A protein surface that mixes charged side chains, small hydrophobic patches and exposed backbone poses an awkward chemical problem: a binder has to cover the nonpolar parts while finding partners for the polar groups it takes away from water. The site here was such a surface, formed by helices and adjoining loops on the Toprim domain of recombination protein RecR from Gluconobacter oxydans, and the binder was a 121-residue nanobody. All complexes were modeled and all binding outcomes predicted from them, with nothing measured.

Target sequence: GLICVVETVGDLWALERAGVHRGVYQVLGGTLSALAGLGPDDLNVRPLFERIEEGGVREVILALSATVEGATTAHWLQERLLPTGVTVTRVGHGVP

Starting nanobody: QWQLVESGGGLVQAGGSLRLSCTASGFISDFKFVGWYRQTAGNEREWVAWITKKGGTNYADSVKGRFTISRDNAKNTVYLQMNSLKPEDTAVYYCAAIKSLLTPDDDNLYWGQGTPVTVSS

Here is the predicted structure of the unmutated complex.
Amino acid sequence: GLICVVETVGDLWALERAGVHRGVYQVLGGTLSALAGLGPDDLNVRPLFERIEEGGVREVILALSATVEGATTAHWLQERLLPTGVTVTRVGHGVP
Amino acid sequence: QWQLVESGGGLVQAGGSLRLSCTASGFISDFKFVGWYRQTAGNEREWVAWITKKGGTNYADSVKGRFTISRDNAKNTVYLQMNSLKPEDTAVYYCAAIKSLLTPDDDNLYWGQGTPVTVSS
């Protein structure tokens, strides 16, 4: 399968309405942010990692915002997933 | 200290088959991912395949359709069946394991000693 990672439920709803949905979604509930003191423990990464650990996931699409916080979060996820062999694809901010 | 032990490497002609085995000093089922990397001289290790604790599999594009990863928890063993071997499959094959994606990076990835595979043309 395919997992599309988004920051908020609103992002999920926007992608559902646009008809670009081709798999399951994972909502992180935020981003990493040094200014706000938000680290990995503040994100809903456990359900994402557990789903990948169950198997059958071939690709993870990171549909995160084009902000510094979104890019930092995408980079961290890509680095964490690198040894698993899943394909990580970053898509642009504001996908309608 | 966890130990992963590979076996089954050797010399085989192109088009041939070989089966690699990987066992662990503890229960191999304790790892969320078990699988294989390979390395040719002068290059970094290349991911080949994973099998997850629940039996999900994933393969590098270069081996898809030719290699099959499987596990036998009763024998505490993960296998890599390599069919239709090509000279470019020549490498040292390493068993590798990940305890969990939630585990800190310094405790996450374990390696075996490697088993050499040579595919002659």

Numbering is sequential along each chain and follows no antibody scheme. In the starting model, binder Lys32 (CDR1) and Lys54 (CDR2) formed salt bridges with target Glu53 and Glu54, respectively. In CDR3, Leu101 and Leu102 lay against target Phe49, and Asp105 paired with target Arg80. Binder Phe33, Tyr37, Trp47 and Trp50 gathered around the target stretch from Pro83 to Gly85. Each mutant was built on and compared with the parent sequence, meaning the best design up to that point.

## Mutant 1

Lys53→Arg and Asn58→Tyr in CDR2, with Asn108→Phe in CDR3, left predicted affinity about the same. Where Asn58 had only grazed the target, Tyr58 hydrogen-bonded to the backbone of target Ile52 and rested against Ile52, Gly55, Val57 and Val86. Phe108 newly reached target Arg80 and Pro83, while binder position 53 stayed out of steady contact. Binder Thr52 lost its hold on target Glu54, which may have offset these gains. The parent sequence was kept.

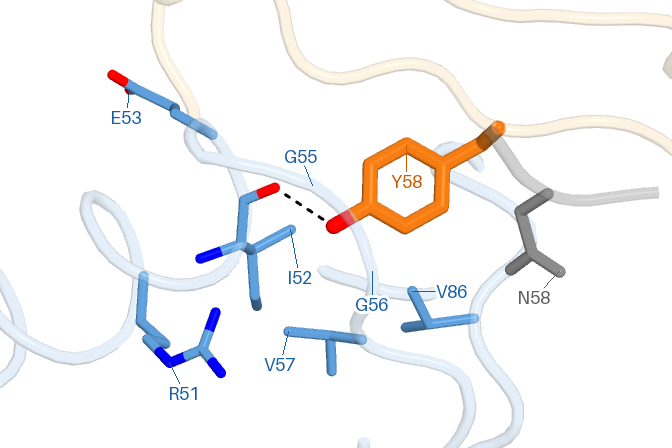
Asn58→Tyr near target Ile52, Gly55 and Val57, with the old side chain gray, the new one orange and target residues blue. Throughout, dashed lines are the polar contacts of just the one model drawn; the text follows the consensus of the predictions, so the two can differ.

## Mutant 2

Lys32→Ser, Asn58→Lys, Leu102→Phe and Pro104→Asp were together disfavored by the calculation. The substitutions removed the lysine that paired with target Glu53 and altered the side chain lying on target Arg46 and Phe49. No reliable pose emerged, so the new contacts and the responsible substitution were unknown.

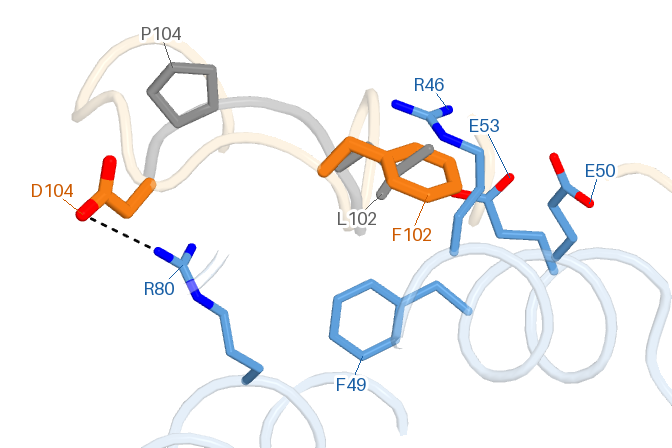
Leu102→Phe and Pro104→Asp with target Arg46, Phe49 and Arg80.

## Mutant 3

With Asn58→Tyr, Thr103→Ser and Asn108→Phe, predicted affinity rose, and this became the parent sequence. Tyr58 hydrogen-bonded to the backbone of target Ile52 and Val57 and covered Gly55. Tyrosine suits such a turn out of a helix, offering a flat ring to the glycine and a hydroxyl to exposed peptide groups. Phe108 settled against target Arg80 and Pro83, and Ser103 kept threonine's backbone hydrogen bond to Arg80.

Binder Thr52 again let go of target Glu54, and Leu101 left target Ile52. Mutant 1 had both aromatics without a gain, so having Ser103, retaining Lys53, or both apparently mattered.

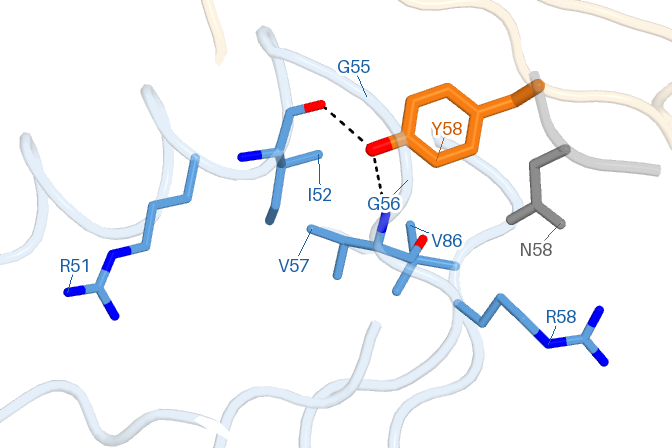
Asn58→Tyr beside target Ile52, Gly55 and Val57.

## Mutant 4

The CDR3 substitutions Leu102→Asp, Phe108→Gln and Leu109→Tyr made predicted affinity fall sharply. The mutant could not be placed with confidence. Polar side chains plausibly made poor replacements for Leu102 on target Phe49 and for Phe108 on target Pro83, a residue that binder Leu109 had only brushed.

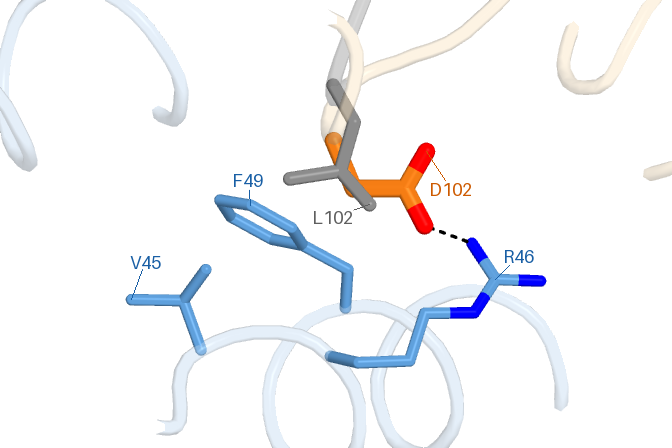
Leu102→Asp with target Val45, Arg46 and Phe49.

## Mutant 5

Predicted affinity was much lower with Tyr58→Asn, Pro104→Asp and Phe108→Asn. The reversions took away the rings that had covered target Gly55 and Pro83, whereas Pro104 had hardly met the target. Loss of the aromatics was the likelier cause, though there was no dependable model to check.

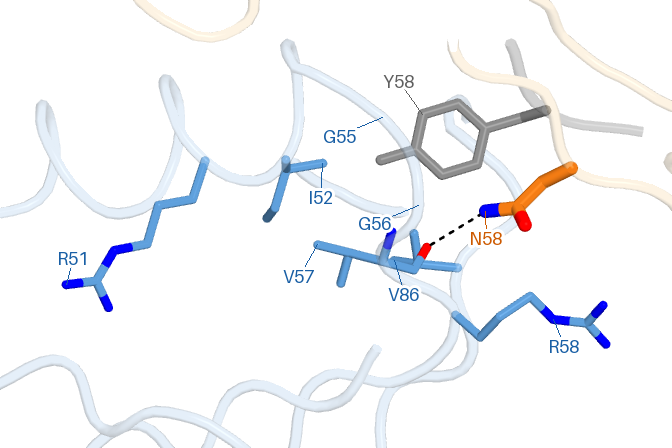
Tyr58→Asn with target Ile52, Gly55 and Val57.

## Mutant 6

Thr57→Ile, Tyr58→Asn, Ser103→Asp and Phe108→Asn were strongly disfavored by the calculation. Binder Thr57 had made no steady contact, and Ser103 had bonded to target Arg80 through its backbone. The pose was again uncertain, but the two reversions shared with mutant 5 pointed to the same loss of aromatic packing.

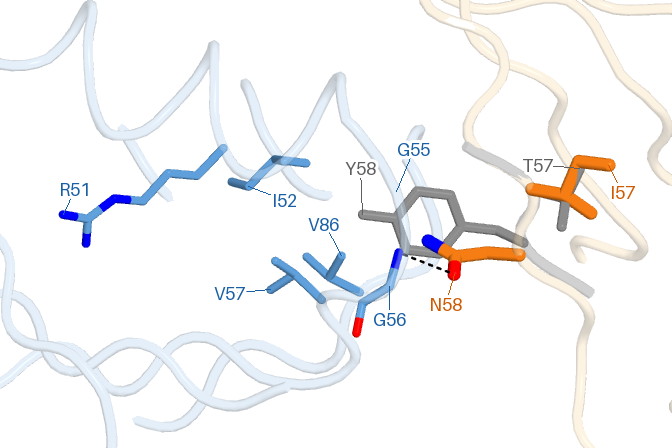
Tyr58→Asn and Thr57→Ile near target Ile52, Gly55 and Val57.

## Mutant 7

After Thr52→Ile, Tyr58→Phe and Leu102→Asn, predicted affinity fell steeply. Binder Thr52 and Tyr58 had both hydrogen-bonded to the target backbone, at Glu53 and at Ile52 and Val57, and their replacements lacked hydroxyls. Asn102 put an amide where leucine had covered target Phe49. Without a trustworthy pose, any of these could explain the result.

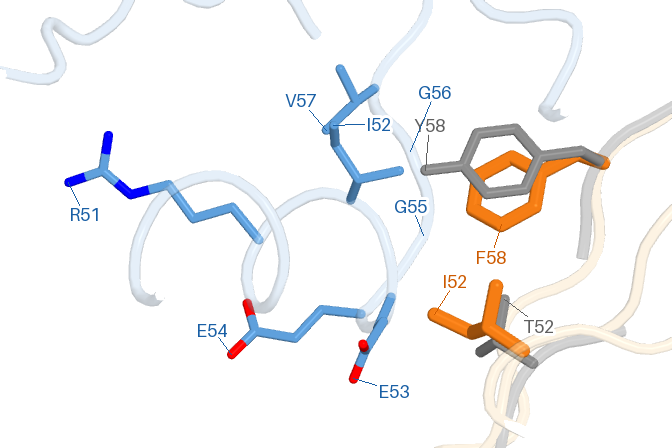
Tyr58→Phe and Thr52→Ile laid onto the parent's pose, near target Ile52, Glu53 and Val57.

## Mutant 8

Phe33→His, Thr52→Tyr and Leu102→Val gave a far lower predicted affinity. No convincing complex was found. Histidine may have been too polar for Phe33's place against target Ile52 and Thr84, tyrosine too bulky beside target Glu53, or valine too short to cover target Phe49.

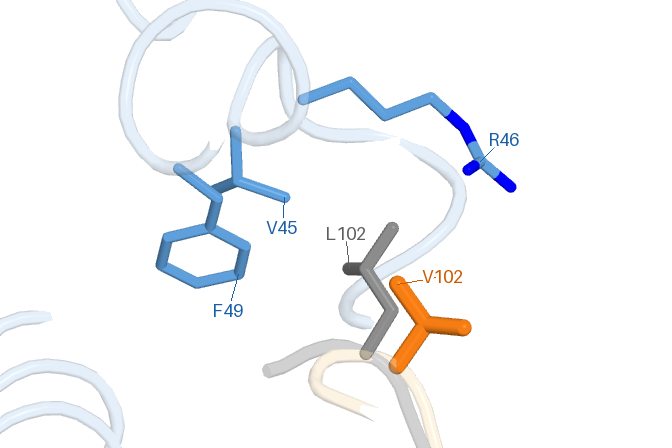
Leu102→Val superimposed on the parent's pose, with target Val45, Arg46 and Phe49.

## Mutant 9

The combination of Tyr58→Trp, Leu101→Tyr and Leu102→Tyr was heavily disfavored by the calculation. Each substitution enlarged a side chain already in contact, at the target's Gly55 loop or around its Phe49. Crowding or buried hydroxyls were possible causes, but the binding geometry remained unresolved.

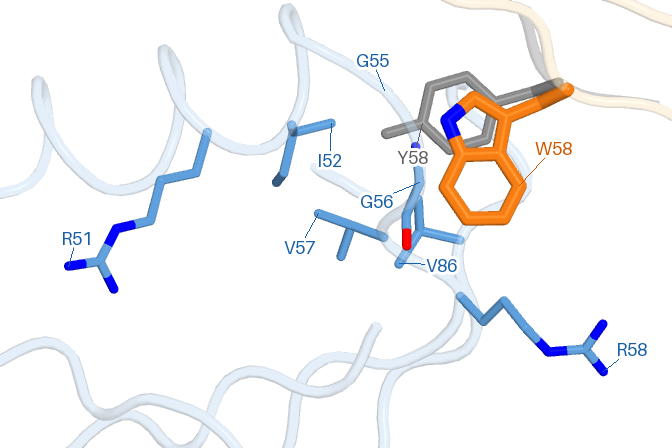
Tyr58→Trp placed on the parent's pose, beside target Ile52, Gly55 and Val57.

## Mutant 10

With Gly56→Asp, Ser103→Thr and Phe108→Leu, predicted affinity fell a long way. Binder Gly56 had sat close to target Glu53 and Glu54, where an added carboxylate could be crowded or repelled, and leucine offered target Arg80 and Pro83 no flat ring. Both explanations rested on the parent's contacts, since the mutant had no credible pose.

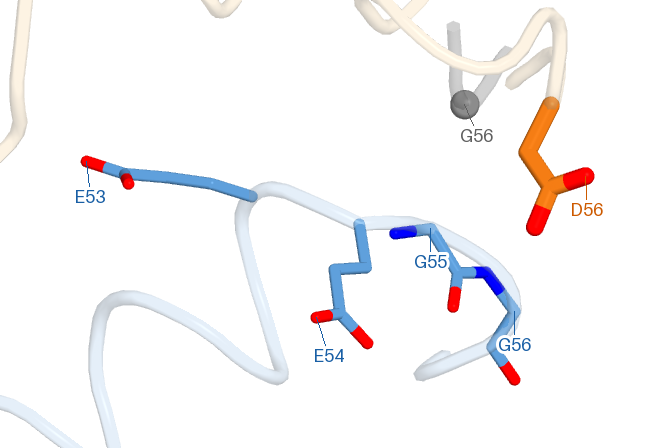
Binder Gly56→Asp next to target Glu53, Glu54 and Gly55.

## Mutant 11

Lys53→Arg, Leu101→Phe and Leu102→Met were favored by the calculation and carried forward as the new parent sequence. Phe101 kept leucine's contacts with target Phe49 and Thr84 and its backbone bond to Arg80, and added packing against target Arg80 and Leu81. The flexible, unbranched Met102 reached past target Arg46 and Phe49 to Pro40, Asp41 and Val45.

Binder Arg53 made no steady contact, and Ile98 drew away from target Pro83. Fuller coverage of the helices by CDR3 probably explained the gain, although no substitution was tested alone.

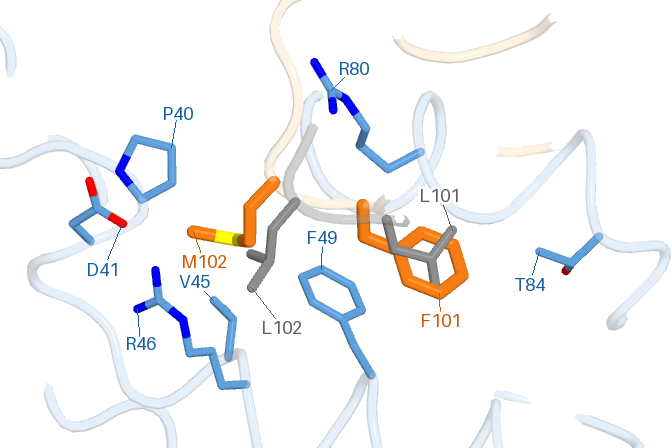
Leu101→Phe and Leu102→Met among target Pro40, Val45, Arg46, Phe49 and Arg80.

## Mutant 12

Predicted affinity was far lower for Lys32→Val, Phe33→Tyr and Lys54→Arg. Val32 still touched target Glu53 but could not form the salt bridge, and Tyr33 kept target Thr84 while losing Ile52 and Glu53. Binder Tyr58 also lost its packing on target Ile52, as did Phe101 on target Arg80 and Leu81. Arg54 gained salt bridges to target Glu50 and Glu53, which apparently could not make up for the looser packing.

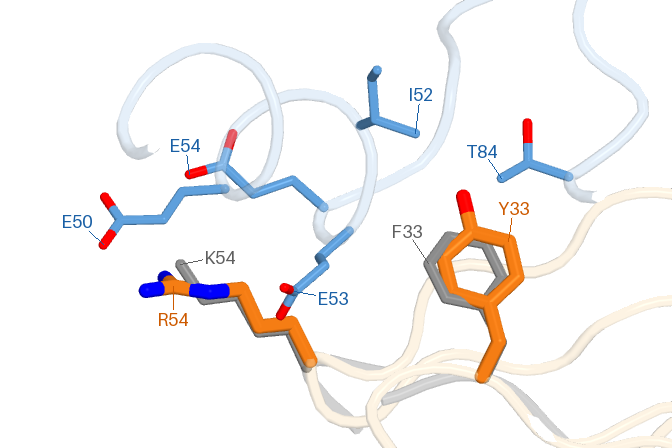
Lys54→Arg and Phe33→Tyr with target Glu50, Ile52, Glu53 and Thr84.

## Mutant 13

Lys32→Gln, Phe101→Leu and Phe108→Tyr left predicted affinity essentially unchanged, and the parent sequence stood. Gln32 hydrogen-bonded to target Glu53 while binder Arg53 took over the salt bridge. Leu101 kept its backbone bond but packed only against target Phe49, and Tyr108 added a hydrogen bond to the backbone of target Arg80. The new polar contacts may have balanced the lost packing.

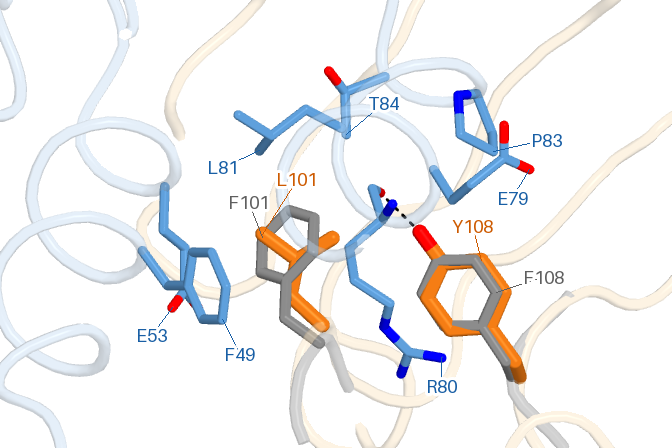
Phe101→Leu and Phe108→Tyr with target Phe49, Arg80 and Pro83.

## Mutant 14

Phe101→Leu, Ser103→Asp, Pro104→Asp and Phe108→Asn, all in CDR3, were strongly disfavored by the calculation. Leu101 no longer packed against target Arg80 and Leu81, and Asn108 only skimmed target Arg80 and Pro83. Asp103 kept the backbone bond to Arg80, but neither new aspartate formed a salt bridge, and the existing one from binder Asp105 was lost. Extra negative charge seemed a poor exchange for the rings around this arginine.

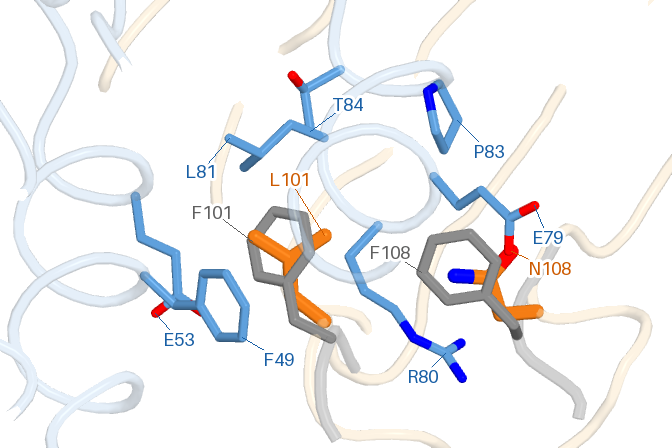
Phe101→Leu and Phe108→Asn with target Phe49, Arg80, Leu81 and Pro83.

## Mutant 15

Phe31→Leu, Lys32→Ser, Thr57→Leu and Pro104→Asp gave a higher predicted affinity, and all four entered the parent sequence. Ser32 hydrogen-bonded to target Glu53, and binder Arg53 supplied the salt bridge formerly made by Lys32. Leu31 and Leu57, like their predecessors, made no steady contact, Asp104 stayed at the fringe of target Arg80, and Phe101 lost touch with target Leu81.

The rearrangement around Glu53 may have helped, but a similar one accompanied no gain in mutant 13, so the contacts did not fully explain the result. Ser32 and Asp104 had also appeared in the disfavored mutant 2, a reminder that a group's outcome need not apply to each member.

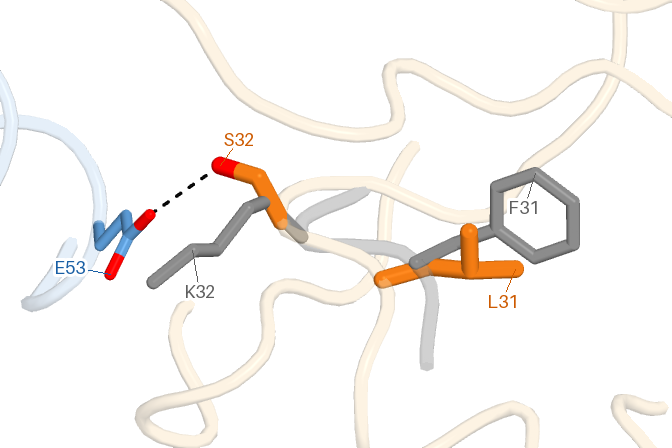
Lys32→Ser and Phe31→Leu with target Glu53.

## Mutant 16

With Tyr58→Leu, Phe101→Leu, Met102→Tyr and Phe108→Asn, predicted affinity fell sharply. Leu58 touched only target Gly55 and made no hydrogen bonds, Leu101 kept only target Phe49, and Asn108 lost target Arg80. Tyr102 bonded to the backbone of target Arg46 but gave up methionine's reach to Pro40, Asp41 and Val45. Renewed packing of binder Ile98 on target Pro83 and Thr84 apparently did not compensate.

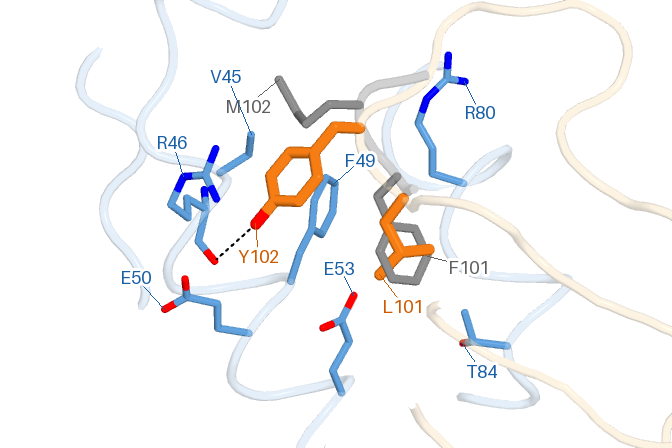
Met102→Tyr and Phe101→Leu with target Val45, Arg46, Phe49 and Arg80.

## Mutant 17

Arg53→Lys, Tyr58→Arg and Phe101→Leu were disfavored by the calculation. Lys53 did not maintain the salt bridge to target Glu53, despite having the same charge. The binder's Arg58 hydrogen-bonded to the backbone of target Val57 and Thr84 but packed only on Gly55, and Leu101 stopped packing on target Arg80 and Thr84. The missing ion pair and the thinner packing could both have contributed.

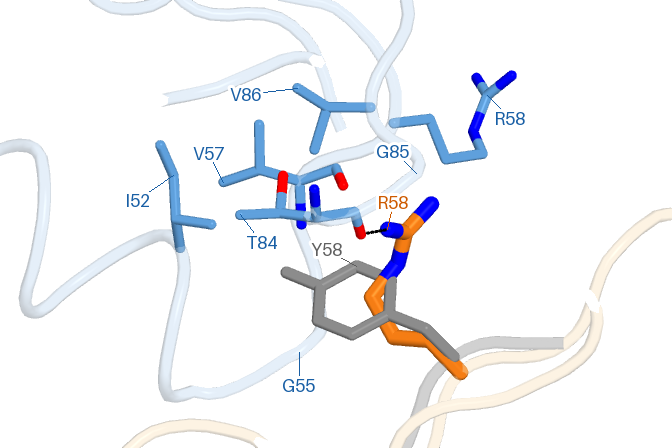
Binder Tyr58→Arg among target Ile52, Gly55, Val57 and Thr84.

## Mutant 18

For Ser32→Gln, Gly56→Arg and Tyr58→Trp, predicted affinity was much lower. Gln32 preserved the hydrogen bond to target Glu53, which suggested that the trouble lay in CDR2. Arg56 leaned on target Glu54, a contact that binder Lys54 lost, and lacked glycine's backbone-to-backbone bond with target Glu53. Trp58 touched only target Gly55, without tyrosine's hydrogen bonds.

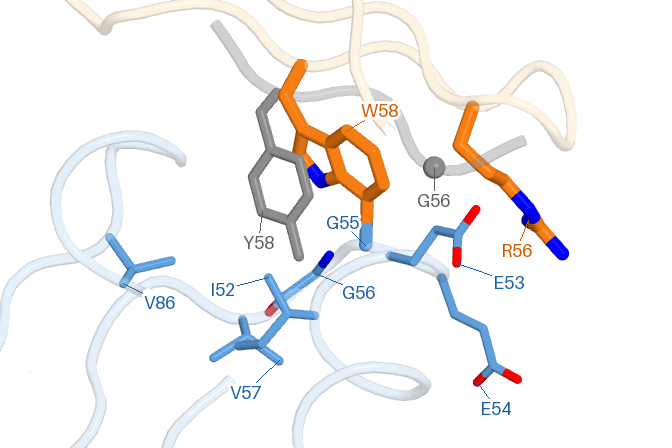
Binder Tyr58→Trp and Gly56→Arg with target Glu53, Glu54, Gly55 and Val57.

## What this target wants from a binder

The best design was mutant 15, which accumulated the substitutions of mutants 3, 11 and 15. Its predicted affinity was far higher than that of the starting nanobody, and its interface was modeled with moderate confidence.

Final nanobody: QWQLVESGGGLVQAGGSLRLSCTASGFISDLSFVGWYRQTAGNEREWVAWITRKGGLYYADSVKGRFTISRDNAKNTVYLQMNSLKPEDTAVYYCAAIKSFMSDDDDFLYWGQGTPVTVSS

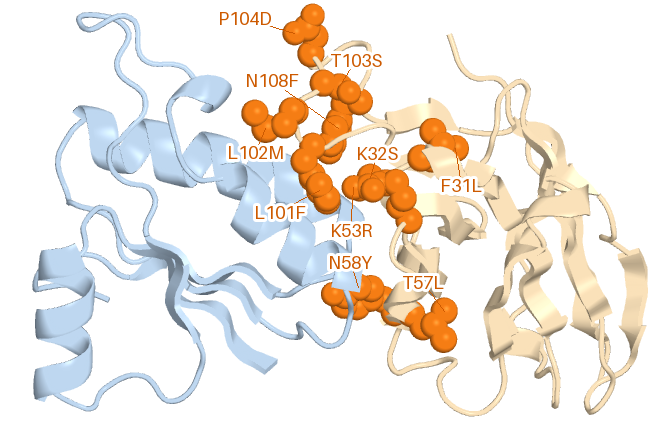
The whole final complex, with the target pale blue, the binder pale orange and side chains that differ from the start as orange spheres.

The predictions favored nonpolar coverage of the target helices by CDR3: phenylalanine at 101 against target Phe49, Arg80 and Thr84, methionine at 102 reaching toward target Pro40, and an aromatic ring at 108 on target Arg80. That arginine was also held by binder Asp105 and the backbone at 101 and 103. Binder Phe33 covered target Ile52 and Thr84, while Tyr37, Trp47 and Trp50, which were never varied, held the target from Pro83 to Gly85.

Around target Glu53 and the following loop, the calculation preferred well-placed polar groups. These were a hydrogen-bond donor at binder position 32, arginine at 53, threonine at 52 and glycine at 56 against the target backbone, and tyrosine at 58 providing both ring and hydroxyl.

The predictions argued against replacing binder Tyr58, Phe33, Thr52 or Gly56, putting small polar residues at 102 or 108, and trading packing for extra charge. Because every mutant carried several substitutions, these preferences remain inferences from combinations.